The binder in this exercise covers a surface of helices and loops on the Fe2+/Zn2+ uptake regulation protein from Lachnospiraceae, where hydrophobic side chains lie among charged ones. The binder is a nanobody, numbered sequentially along its chain, as is the target. Every structure and binding outcome here comes from computation rather than measurement.

The target sequence is: MCSNEVVIEKLRSHGLRITNQRRILIDIILEHDCASCKEIYYLASKKDPSIGIATVYRMMRTLEEYGIITRNSMYQVEL

The starting nanobody is: QVQLVESGGGSVQAGGSLRLSCAASGSTSSIKTMGWFRQAPGKEREGVAALNRRRGSTYYADSVKGRFTVSLDNAKNTVYLQMNSLKPEDTALYYCAAINISIINIDDPRLVQYWGQGTQVTVSA

A model of the two together, with the target as the first chain:
């Protein structure tokens, strides 16, 4: 089982519905080390142009709340 | 195809220190997180410490915080575990682990793409 499938199973067990858009975002976020929200949005929009920046922010927030990622690069510039 | 080779295990009295090393070779560019798990006889393999290769972010199990330090030499593709103030409860087979996603919590062994062979650490009272 791939590492991102383990993460997806954990998210499903917490009640998160894994739509195609959410799957695209999760795969990109987990495979792009410390990428900013803007960079994630750029990559995701190439795969599905209907994915909005707000959707990216919400997914990154969710993954951070579950302890899966750190959003260091998105906030590092401001501090 | 990544190979992980641990070294540095051994026997030490309680209160002592050991430093584990794990050298990674092969197709290492896909590895995002490296770390250490341990398994005592009759117990499940548990996460000990991990480090994200690019950001240097670290994770420690509560039982080792303040005593263990994970570090990385990217030039040598080698991750280290400095173990200080060792307790008999730290006795276990310690495994190097490589994970192909950027993750901070390593509490689930199913996350691991590549395992080392393990190195024994024995702490006597």
């Amino acid at each position: 089982m791939c590492s991102n499938e383990v993460v997806i199973e954990k998210l499903r067990s917490h009640g998160l519905r894994i739509t195609n858009q959410r799957r695209i975002l999760i795969d990109i976020i987990l495979e792009h080390d410390c990428a900013s929200c803007k960079e994630i949005y750029y990559l995701a929009s190439k795969k599905d142009p209907s994915i909005g920046i707000a959707t990216v922010y919400r997914m990154m927030r969710t993954l951070e709340e579950y302890g899966i990622i750190t959003r260091n690069s998105m906030y590092q510039v401001e501090l | 195809q990544v190979q992980l080779v641990e070294s540095g295990g051994g026997s030490v009295q309680a209160g002592g220190s050991l430093r584990l090393s794990c050298a990674a070779s092969g197709s290492t560019s896909s590895i995002k997180t490296m770390g250490w798990f341990r398994q005592a006889p009759g117990k499940e393999r548990e996460g000990v410490a991990a480090l994200n290769r690019r950001r240097g972010s670290t994770y420690y199990a509560d039982s080792v915080k303040g005593r263990f330090t994970v570090s990385l030499d990217n030039a040598k593709n080698t991750v280290y575990l400095q173990m200080n103030s060792l307790k008999p409860e730290d006795t276990a087979l310690y495994y190097c682990a490589a994970i192909n996603i950027s993750i901070i919590n390593i509490d689930d062994p199913r996350l691991v793409q590549y395992w080392g062979q393990g190195t024994q650490v024995t702490v006597s009272a």

Each step mutates the best design so far, called the reference, and is compared with it. Residues belong to the binder unless marked as the target's.

What does K32H+S102L+R110Y do to the starting design? It comes out behind in the prediction. In CDR3, Ser102 hydrogen-bonds to target Asp33 and Arg110 forms a salt bridge with target Glu9, while Lys32 in CDR1 only grazes the surface. The variant has no reliable pose, perhaps because leucine cannot make that hydrogen bond and tyrosine lacks the charge.

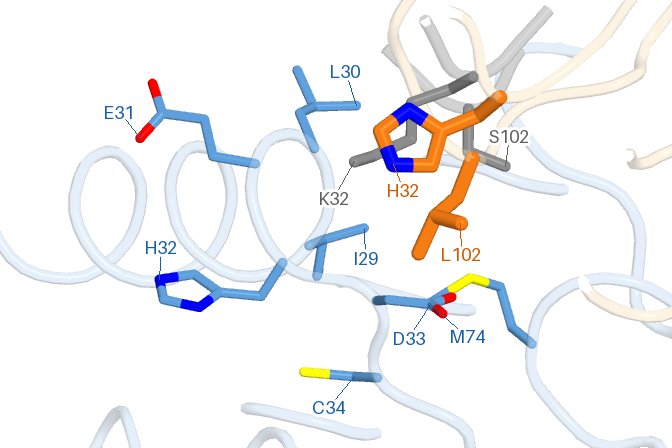
S102L and K32H near target Leu30, Glu31 and Asp33, with old side chains gray, new ones orange and target residues blue. Each close-up shows one of several predicted models, with close polar atoms joined by dashes; only those that persist from model to model count as bonds in the text.

How does I101S+R110M fare? The pair is predicted to diminish binding. Ile101 in CDR3 rests against target Ser3 and Leu30, and serine offers much less hydrophobic surface. Methionine keeps arginine's length but cannot pair with target Glu9. Either loss could explain why no dependable complex emerges.

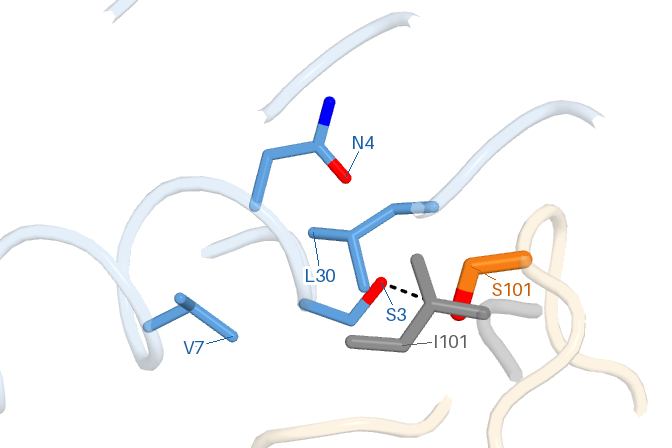
I101S beside target Ser3, Val7 and Leu30.

What follows from R55K+I99L+S102G? The result is a poorer predicted binder, with uncertain placement. Arg55 in CDR2 and Ile99 in CDR3 hardly reach the target, and their replacements are conservative. Glycine removes the hydroxyl facing target Asp33 and may loosen the loop, making it a plausible but unproven cause.

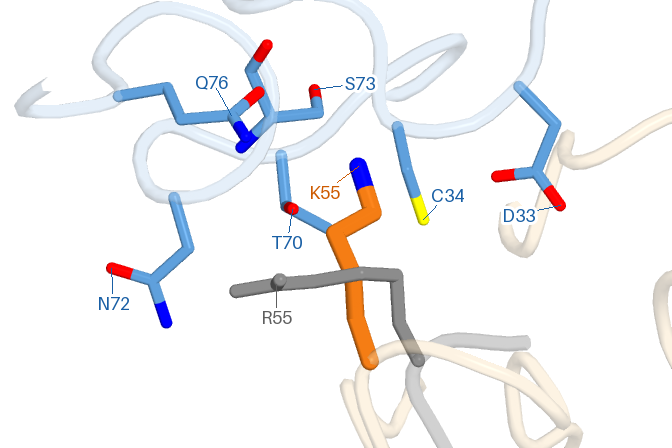
R55K near target Cys34, Asn72, Ser73 and Gln76.

What about I104P+D107F, both in CDR3? These mutations are predicted to be damaging. Ile104 makes a main-chain hydrogen bond with target Ile68, and Asp107 pairs with target Lys10. Proline has no amide hydrogen and restricts the backbone, while phenylalanine has no charge, so both contacts may suffer. The variant's position is unresolved.

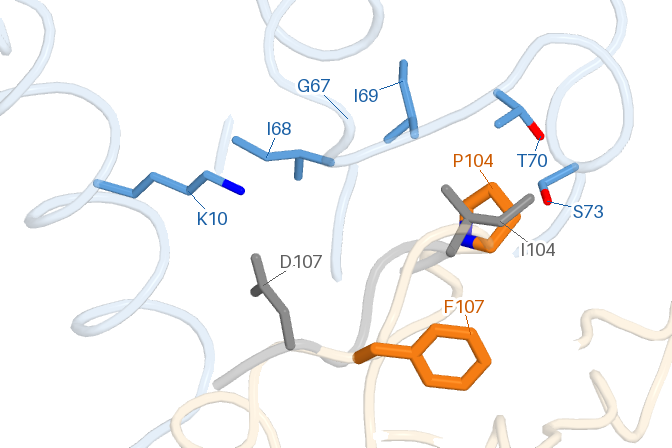
I104P and D107F with target Lys10, Ile68 and Thr70.

How do two aromatics, S102Y+R110W, compare? They come out behind in the prediction, without a trustworthy pose. Ser102 sits close to the target, bonded backbone to backbone with its Leu30, so a ring may crowd the site. Tryptophan also gives up the charge that suits target Glu9.

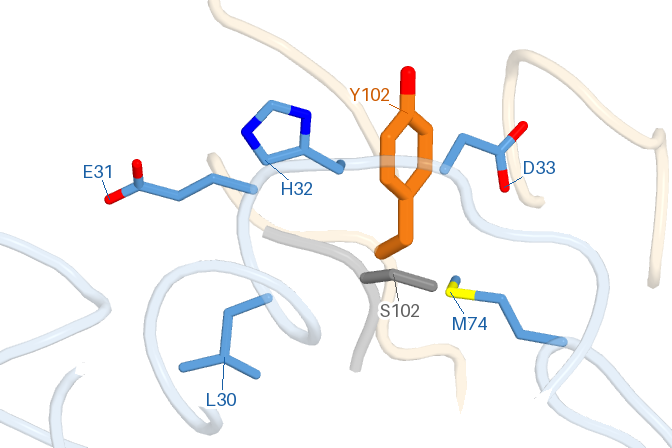
S102Y among target Leu30, Glu31, His32 and Asp33.

What is the effect of I103L+D107N+D108Q in CDR3? Binding is predicted to diminish. Ile103 leans on target Ile68, while Asp107 and Asp108 both meet target Lys10. The amides resemble the acids but lack their attraction to lysine, and leucine branches differently from isoleucine. With no settled pose, these effects cannot be separated.

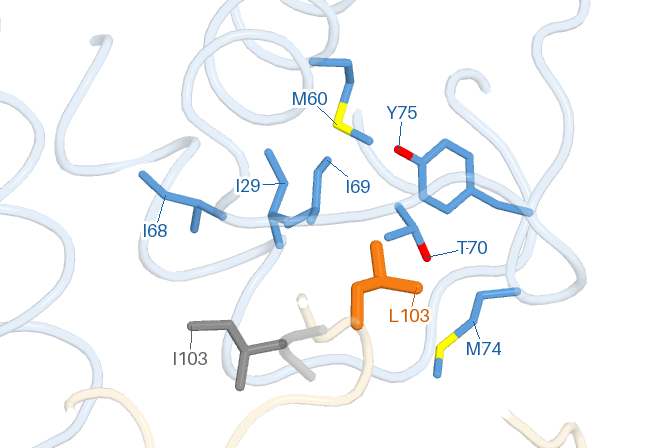
I103L near target Ile68, Ile69 and Thr70.

Where does S102N+L111I land? It comes out ahead in the prediction and becomes the reference. Asn102 keeps serine's hydrogen bonds to target Leu30 and Asp33, adds bonds to the backbone of target Leu30 and His32, and nestles against that leucine. Ile111 repeats leucine's contacts with target Ser3 and Val6. Elsewhere, Lys32 gains a salt bridge to target Asp33, and Ile104 reaches target Thr70. The amide's extra bonds are a likely explanation, though neither mutation is tested alone.

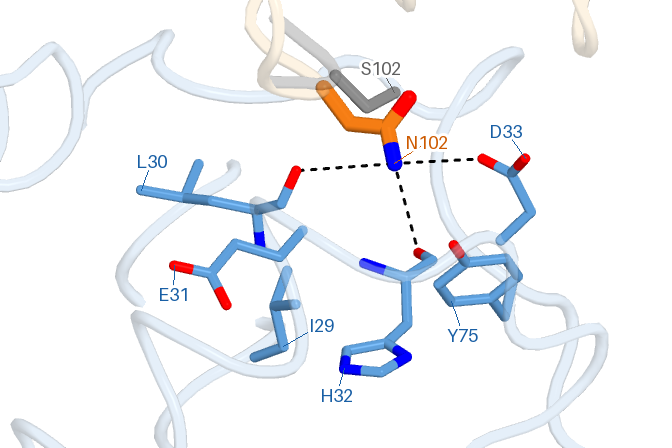
S102N with target Leu30, His32 and Asp33.

What does D108V+R110F do to this reference? It is predicted to be severely damaging. Asp108 now only brushes target Val6, whereas Arg110 lies against that valine and pairs with target Glu9. Hydrophobic replacements might suit the valine, but they sacrifice the salt bridge, and no convincing complex results.

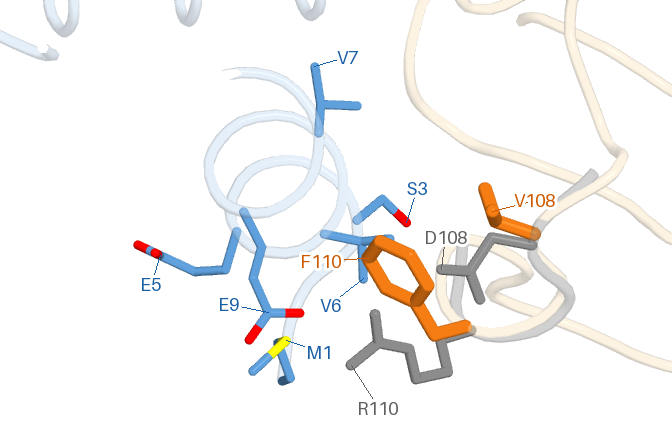
R110F and D108V, laid onto the earlier design's pose, near target Val6 and Glu9.

How does N102W+I104P+R110D fare? It is a far poorer predicted binder and cannot be placed reliably. Tryptophan probably disrupts the hydrogen bonds of Asn102, proline may disturb the backbone link to target Ile68, and aspartate would bring a negative charge toward target Glu9.

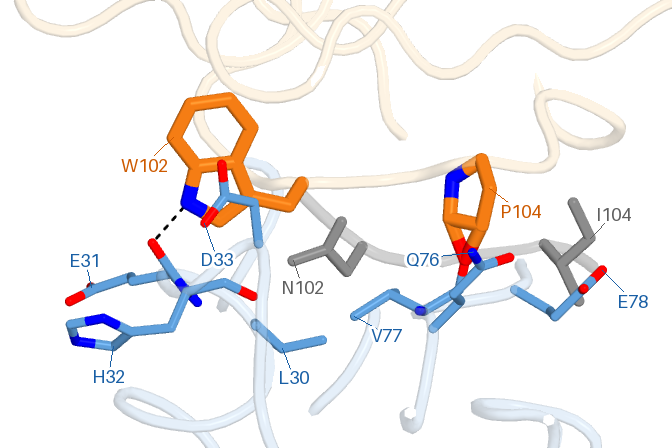
N102W and I104P with target Leu30, Asp33 and Val77.

What happens with R55K+R110L? The pair falls behind in the prediction, and its pose is doubtful. In this reference, Arg55 hydrogen-bonds to the backbone of target Cys34 and touches target Ser73 and Tyr75. Lysine may not reproduce those contacts, and leucine at 110 cannot bridge to target Glu9.

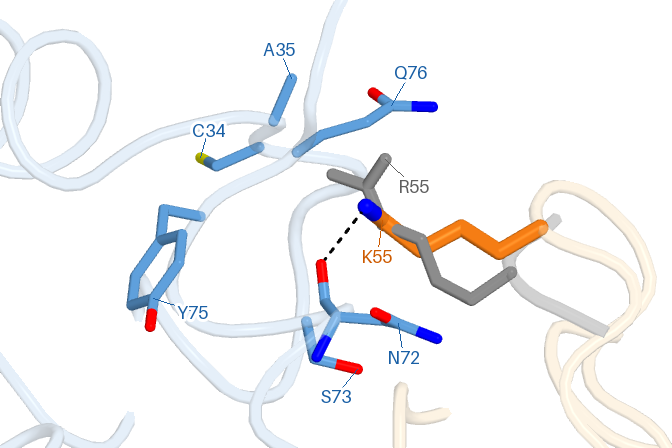
R55K near target Cys34, Ser73 and Tyr75.

What of exchanging amides and acids through N102D+D107N+D108N? This is predicted to diminish binding sharply, leaving no clear pose. Unlike asparagine, a charged aspartate at 102 cannot donate side-chain hydrogen bonds, and it would face target Asp33. Asn107 also forfeits the salt bridge to target Lys10.

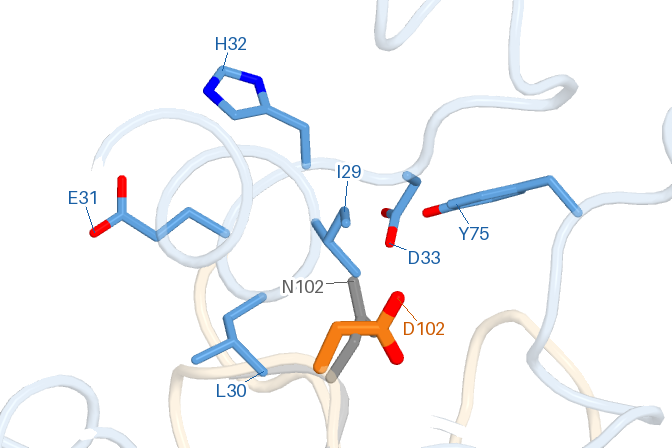
N102D, laid onto the earlier design's pose, beside target Leu30, His32 and Asp33.

How does R54L+R55V in CDR2 turn out? It is predicted to boost binding greatly and is carried forward. Leu54 keeps arginine's contact with target Asp33 and adds target Met74. Val55 still touches target Ser73 but lets go of target Cys34 and Tyr75. The whole pose shifts: Ile103 and Ile104 leave target Ile68, Lys32 engages target Glu31, and Asn102 also meets target Met74. The smaller side chains may let the binder settle around that methionine, though their separate contributions are unknown.

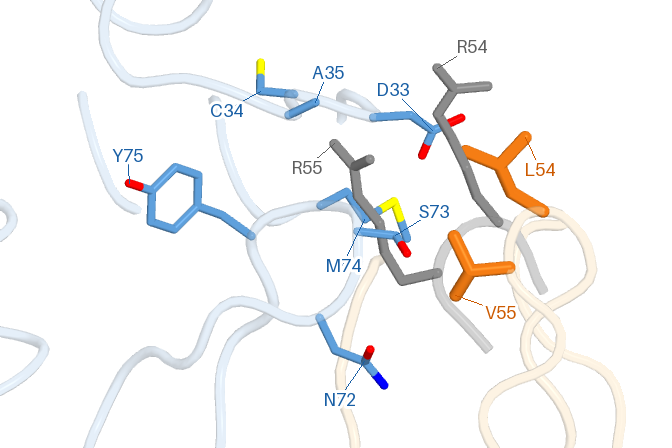
R54L and R55V with target Asp33, Ser73 and Met74.

What do two arginines in CDR3, I101R+N105R, bring? They come out far behind in the prediction, with no credible pose. Ile101 still rests on target Ser3 and Leu30, and Asn105 now touches target Leu79 and hydrogen-bonds to its backbone. A long, charged side chain may fit badly in isoleucine's hydrophobic site, but this step alone cannot assign the cause.

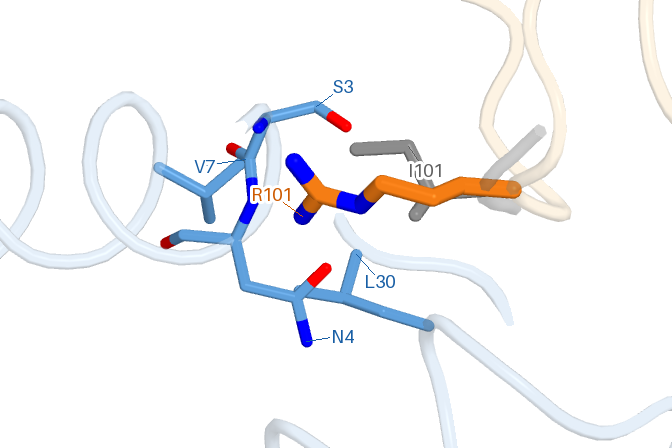
I101R, laid onto the earlier design's pose, near target Ser3, Val7 and Leu30.

What is the outcome of L54D+N105G? The pair is predicted to be damaging. Where leucine lay against target Asp33 and Met74, Asp54 puts one negative charge beside another, which is probably repulsive. Gly105 scarcely reaches target Leu79, although Ile104 gains a backbone bond there. Contacts with target Glu31, Ser73 and Met74 are also lost, by Lys32, Val55 and Asn102 respectively.

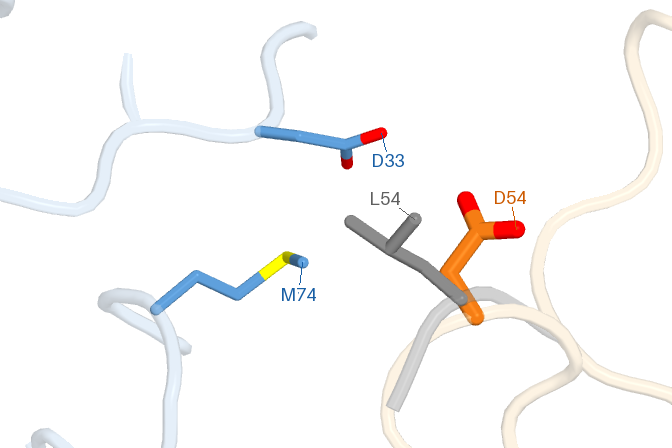
L54D beside target Asp33 and Met74.

What if CDR2 changes along with those two arginines, in N52H+I101R+N105R? This is a much poorer predicted binder, again of uncertain placement. Asn52 makes only glancing contact with target Met74 and Gln76. Histidine there does not offset replacing Ile101 and Asn105, with their contacts to target Leu30 and Leu79.

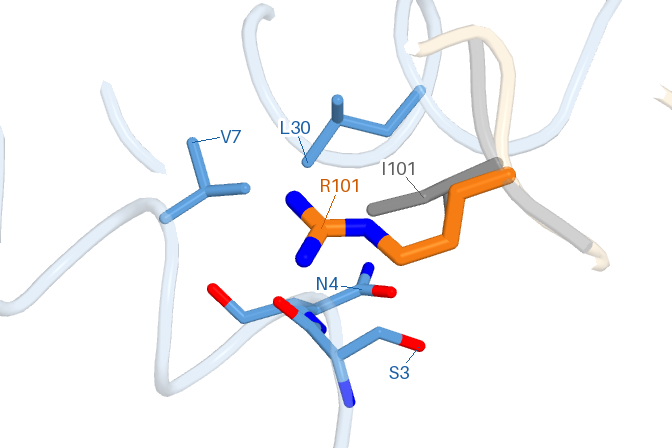
I101R, laid onto the earlier design's pose, with target Ser3, Asn4 and Leu30.

How do the similar-sized replacements I101V+N102D compare? They are predicted to be highly damaging. Asn102 now hydrogen-bonds to target Ile29, Leu30, His32, Asp33 and Val77, and aspartate would bring a charge into this network without a side-chain donor. Valine may also reach target Leu30 less well. No firm pose is available to distinguish the two.

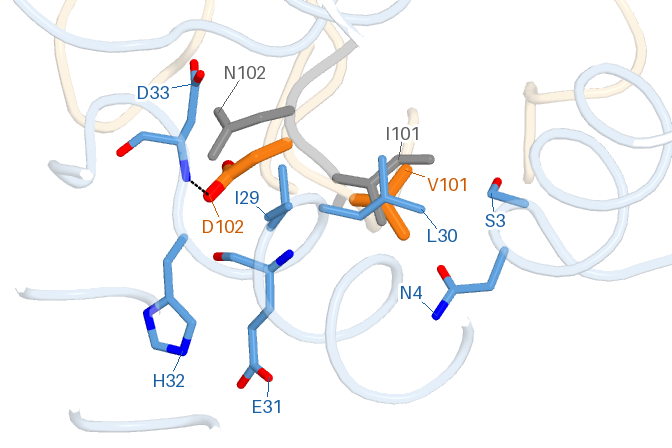
N102D and I101V near target Ser3, Leu30, His32 and Asp33.

What does N52H+L54R+N105R do? It is predicted to be advantageous and becomes the reference. His52 lies against target Met74 and Gln76, which asparagine only skimmed. The restored Arg54 keeps leucine's contacts and adds a salt bridge to target Asp33. Arg105 trades target Leu79 for target Glu78, touching it and bonding to its backbone. Val55 moves from target Ser73 to Asn72, while Lys32 loses a hydrogen bond and Ile104 its contact with target Gln76. Because His52 and Arg105 both fit here, Arg101 looks the likelier cause of the earlier setbacks, although position 54 differs too.

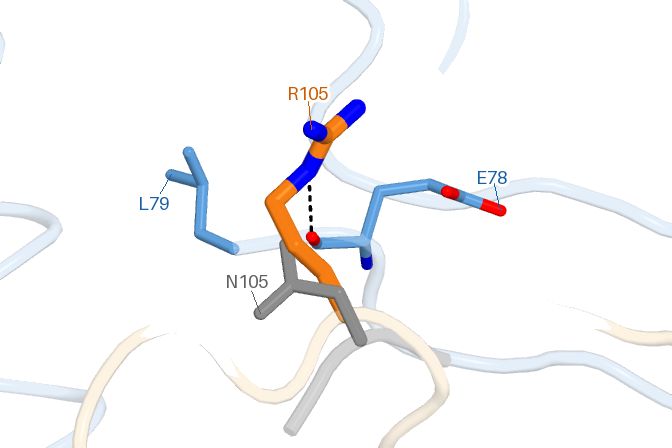
N105R beside target Glu78 and Leu79.

How does K32Y+I103D fare? It trails far behind in the prediction and has no dependable pose. Lys32 touches target Glu31 and pairs with target Asp33, and Ile103 rests on target Leu79. Tyrosine removes a positive charge from an acidic patch, while aspartate puts a charge at a hydrophobic contact, so either could be costly.

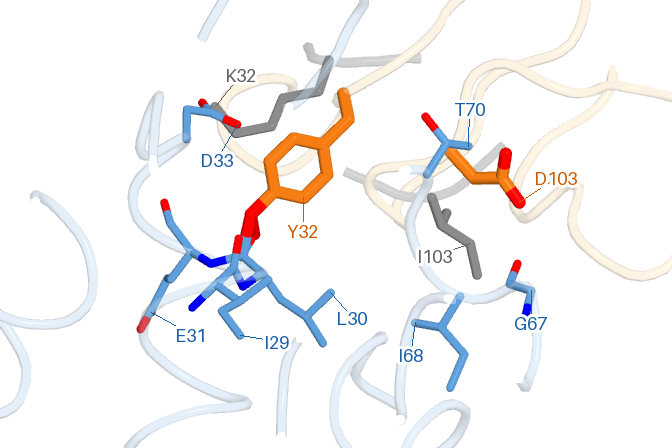
K32Y and I103D with target Glu31, Asp33 and Ile68.

What comes of K32L+I101T+R110I? Predicted binding diminishes greatly, and the complex is poorly defined. Leucine and isoleucine cannot form the salt bridges that Lys32 and Arg110 make with target Asp33 and Glu9. Threonine also offers target Leu30 a smaller, more polar partner than Ile101.

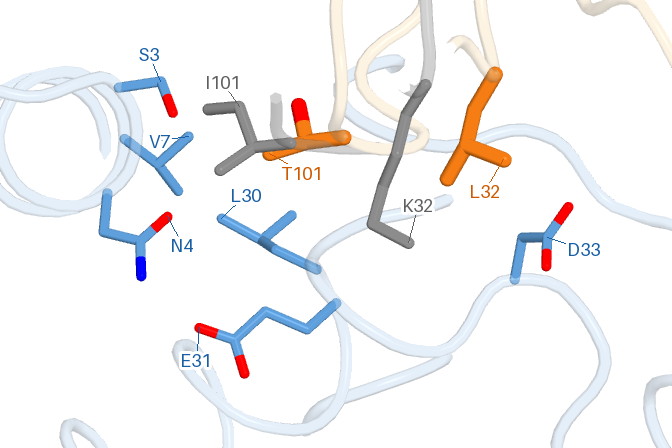
I101T and K32L near target Ser3, Leu30, Glu31 and Asp33.

The best design overall carries N52H+R55V+S102N+N105R+L111I, with position 54 back at arginine. It comes out far ahead of the start in the prediction, and its interface is modelled with confidence.

Its sequence is: QVQLVESGGGSVQAGGSLRLSCAASGSTSSIKTMGWFRQAPGKEREGVAALHRRVGSTYYADSVKGRFTVSLDNAKNTVYLQMNSLKPEDTALYYCAAININIIRIDDPRIVQYWGQGTQVTVSA

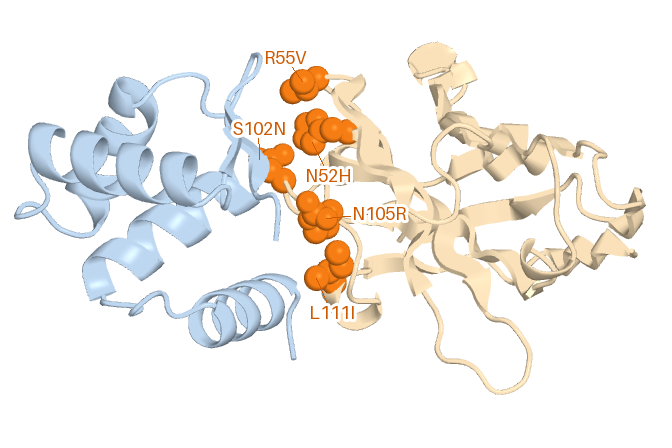
The whole final complex, with the target pale blue, the binder pale orange and side chains that differ from the start as orange spheres.

What does this target want from a binder? The predictions favor a compact hydrogen-bond donor at 102, where asparagine ties into the target's backbone and its Asp33. They favor isoleucines at 101, 103 and 111 against target Leu30, Leu79 and Val6, and a backbone at 104 free to bond with target Val77. Charges should be complementary: Lys32 and Arg54 for target Asp33, Arg110 for target Glu9, and Asp108 for target Lys10. His52 and a small hydrophobic Val55 gather around target Met74, Ser57 hydrogen-bonds to target Gln76, and Arg105 lies along target Glu78.

The predictions disfavor acids at 54 or 102, large hydrophobic side chains or glycine at 102, proline at 104, and replacing Lys32, Ile101 or Arg110. Since every step combines mutations, these preferences are inferences from patterns, best supported where several different replacements fall behind, as at 101, 102 and 110.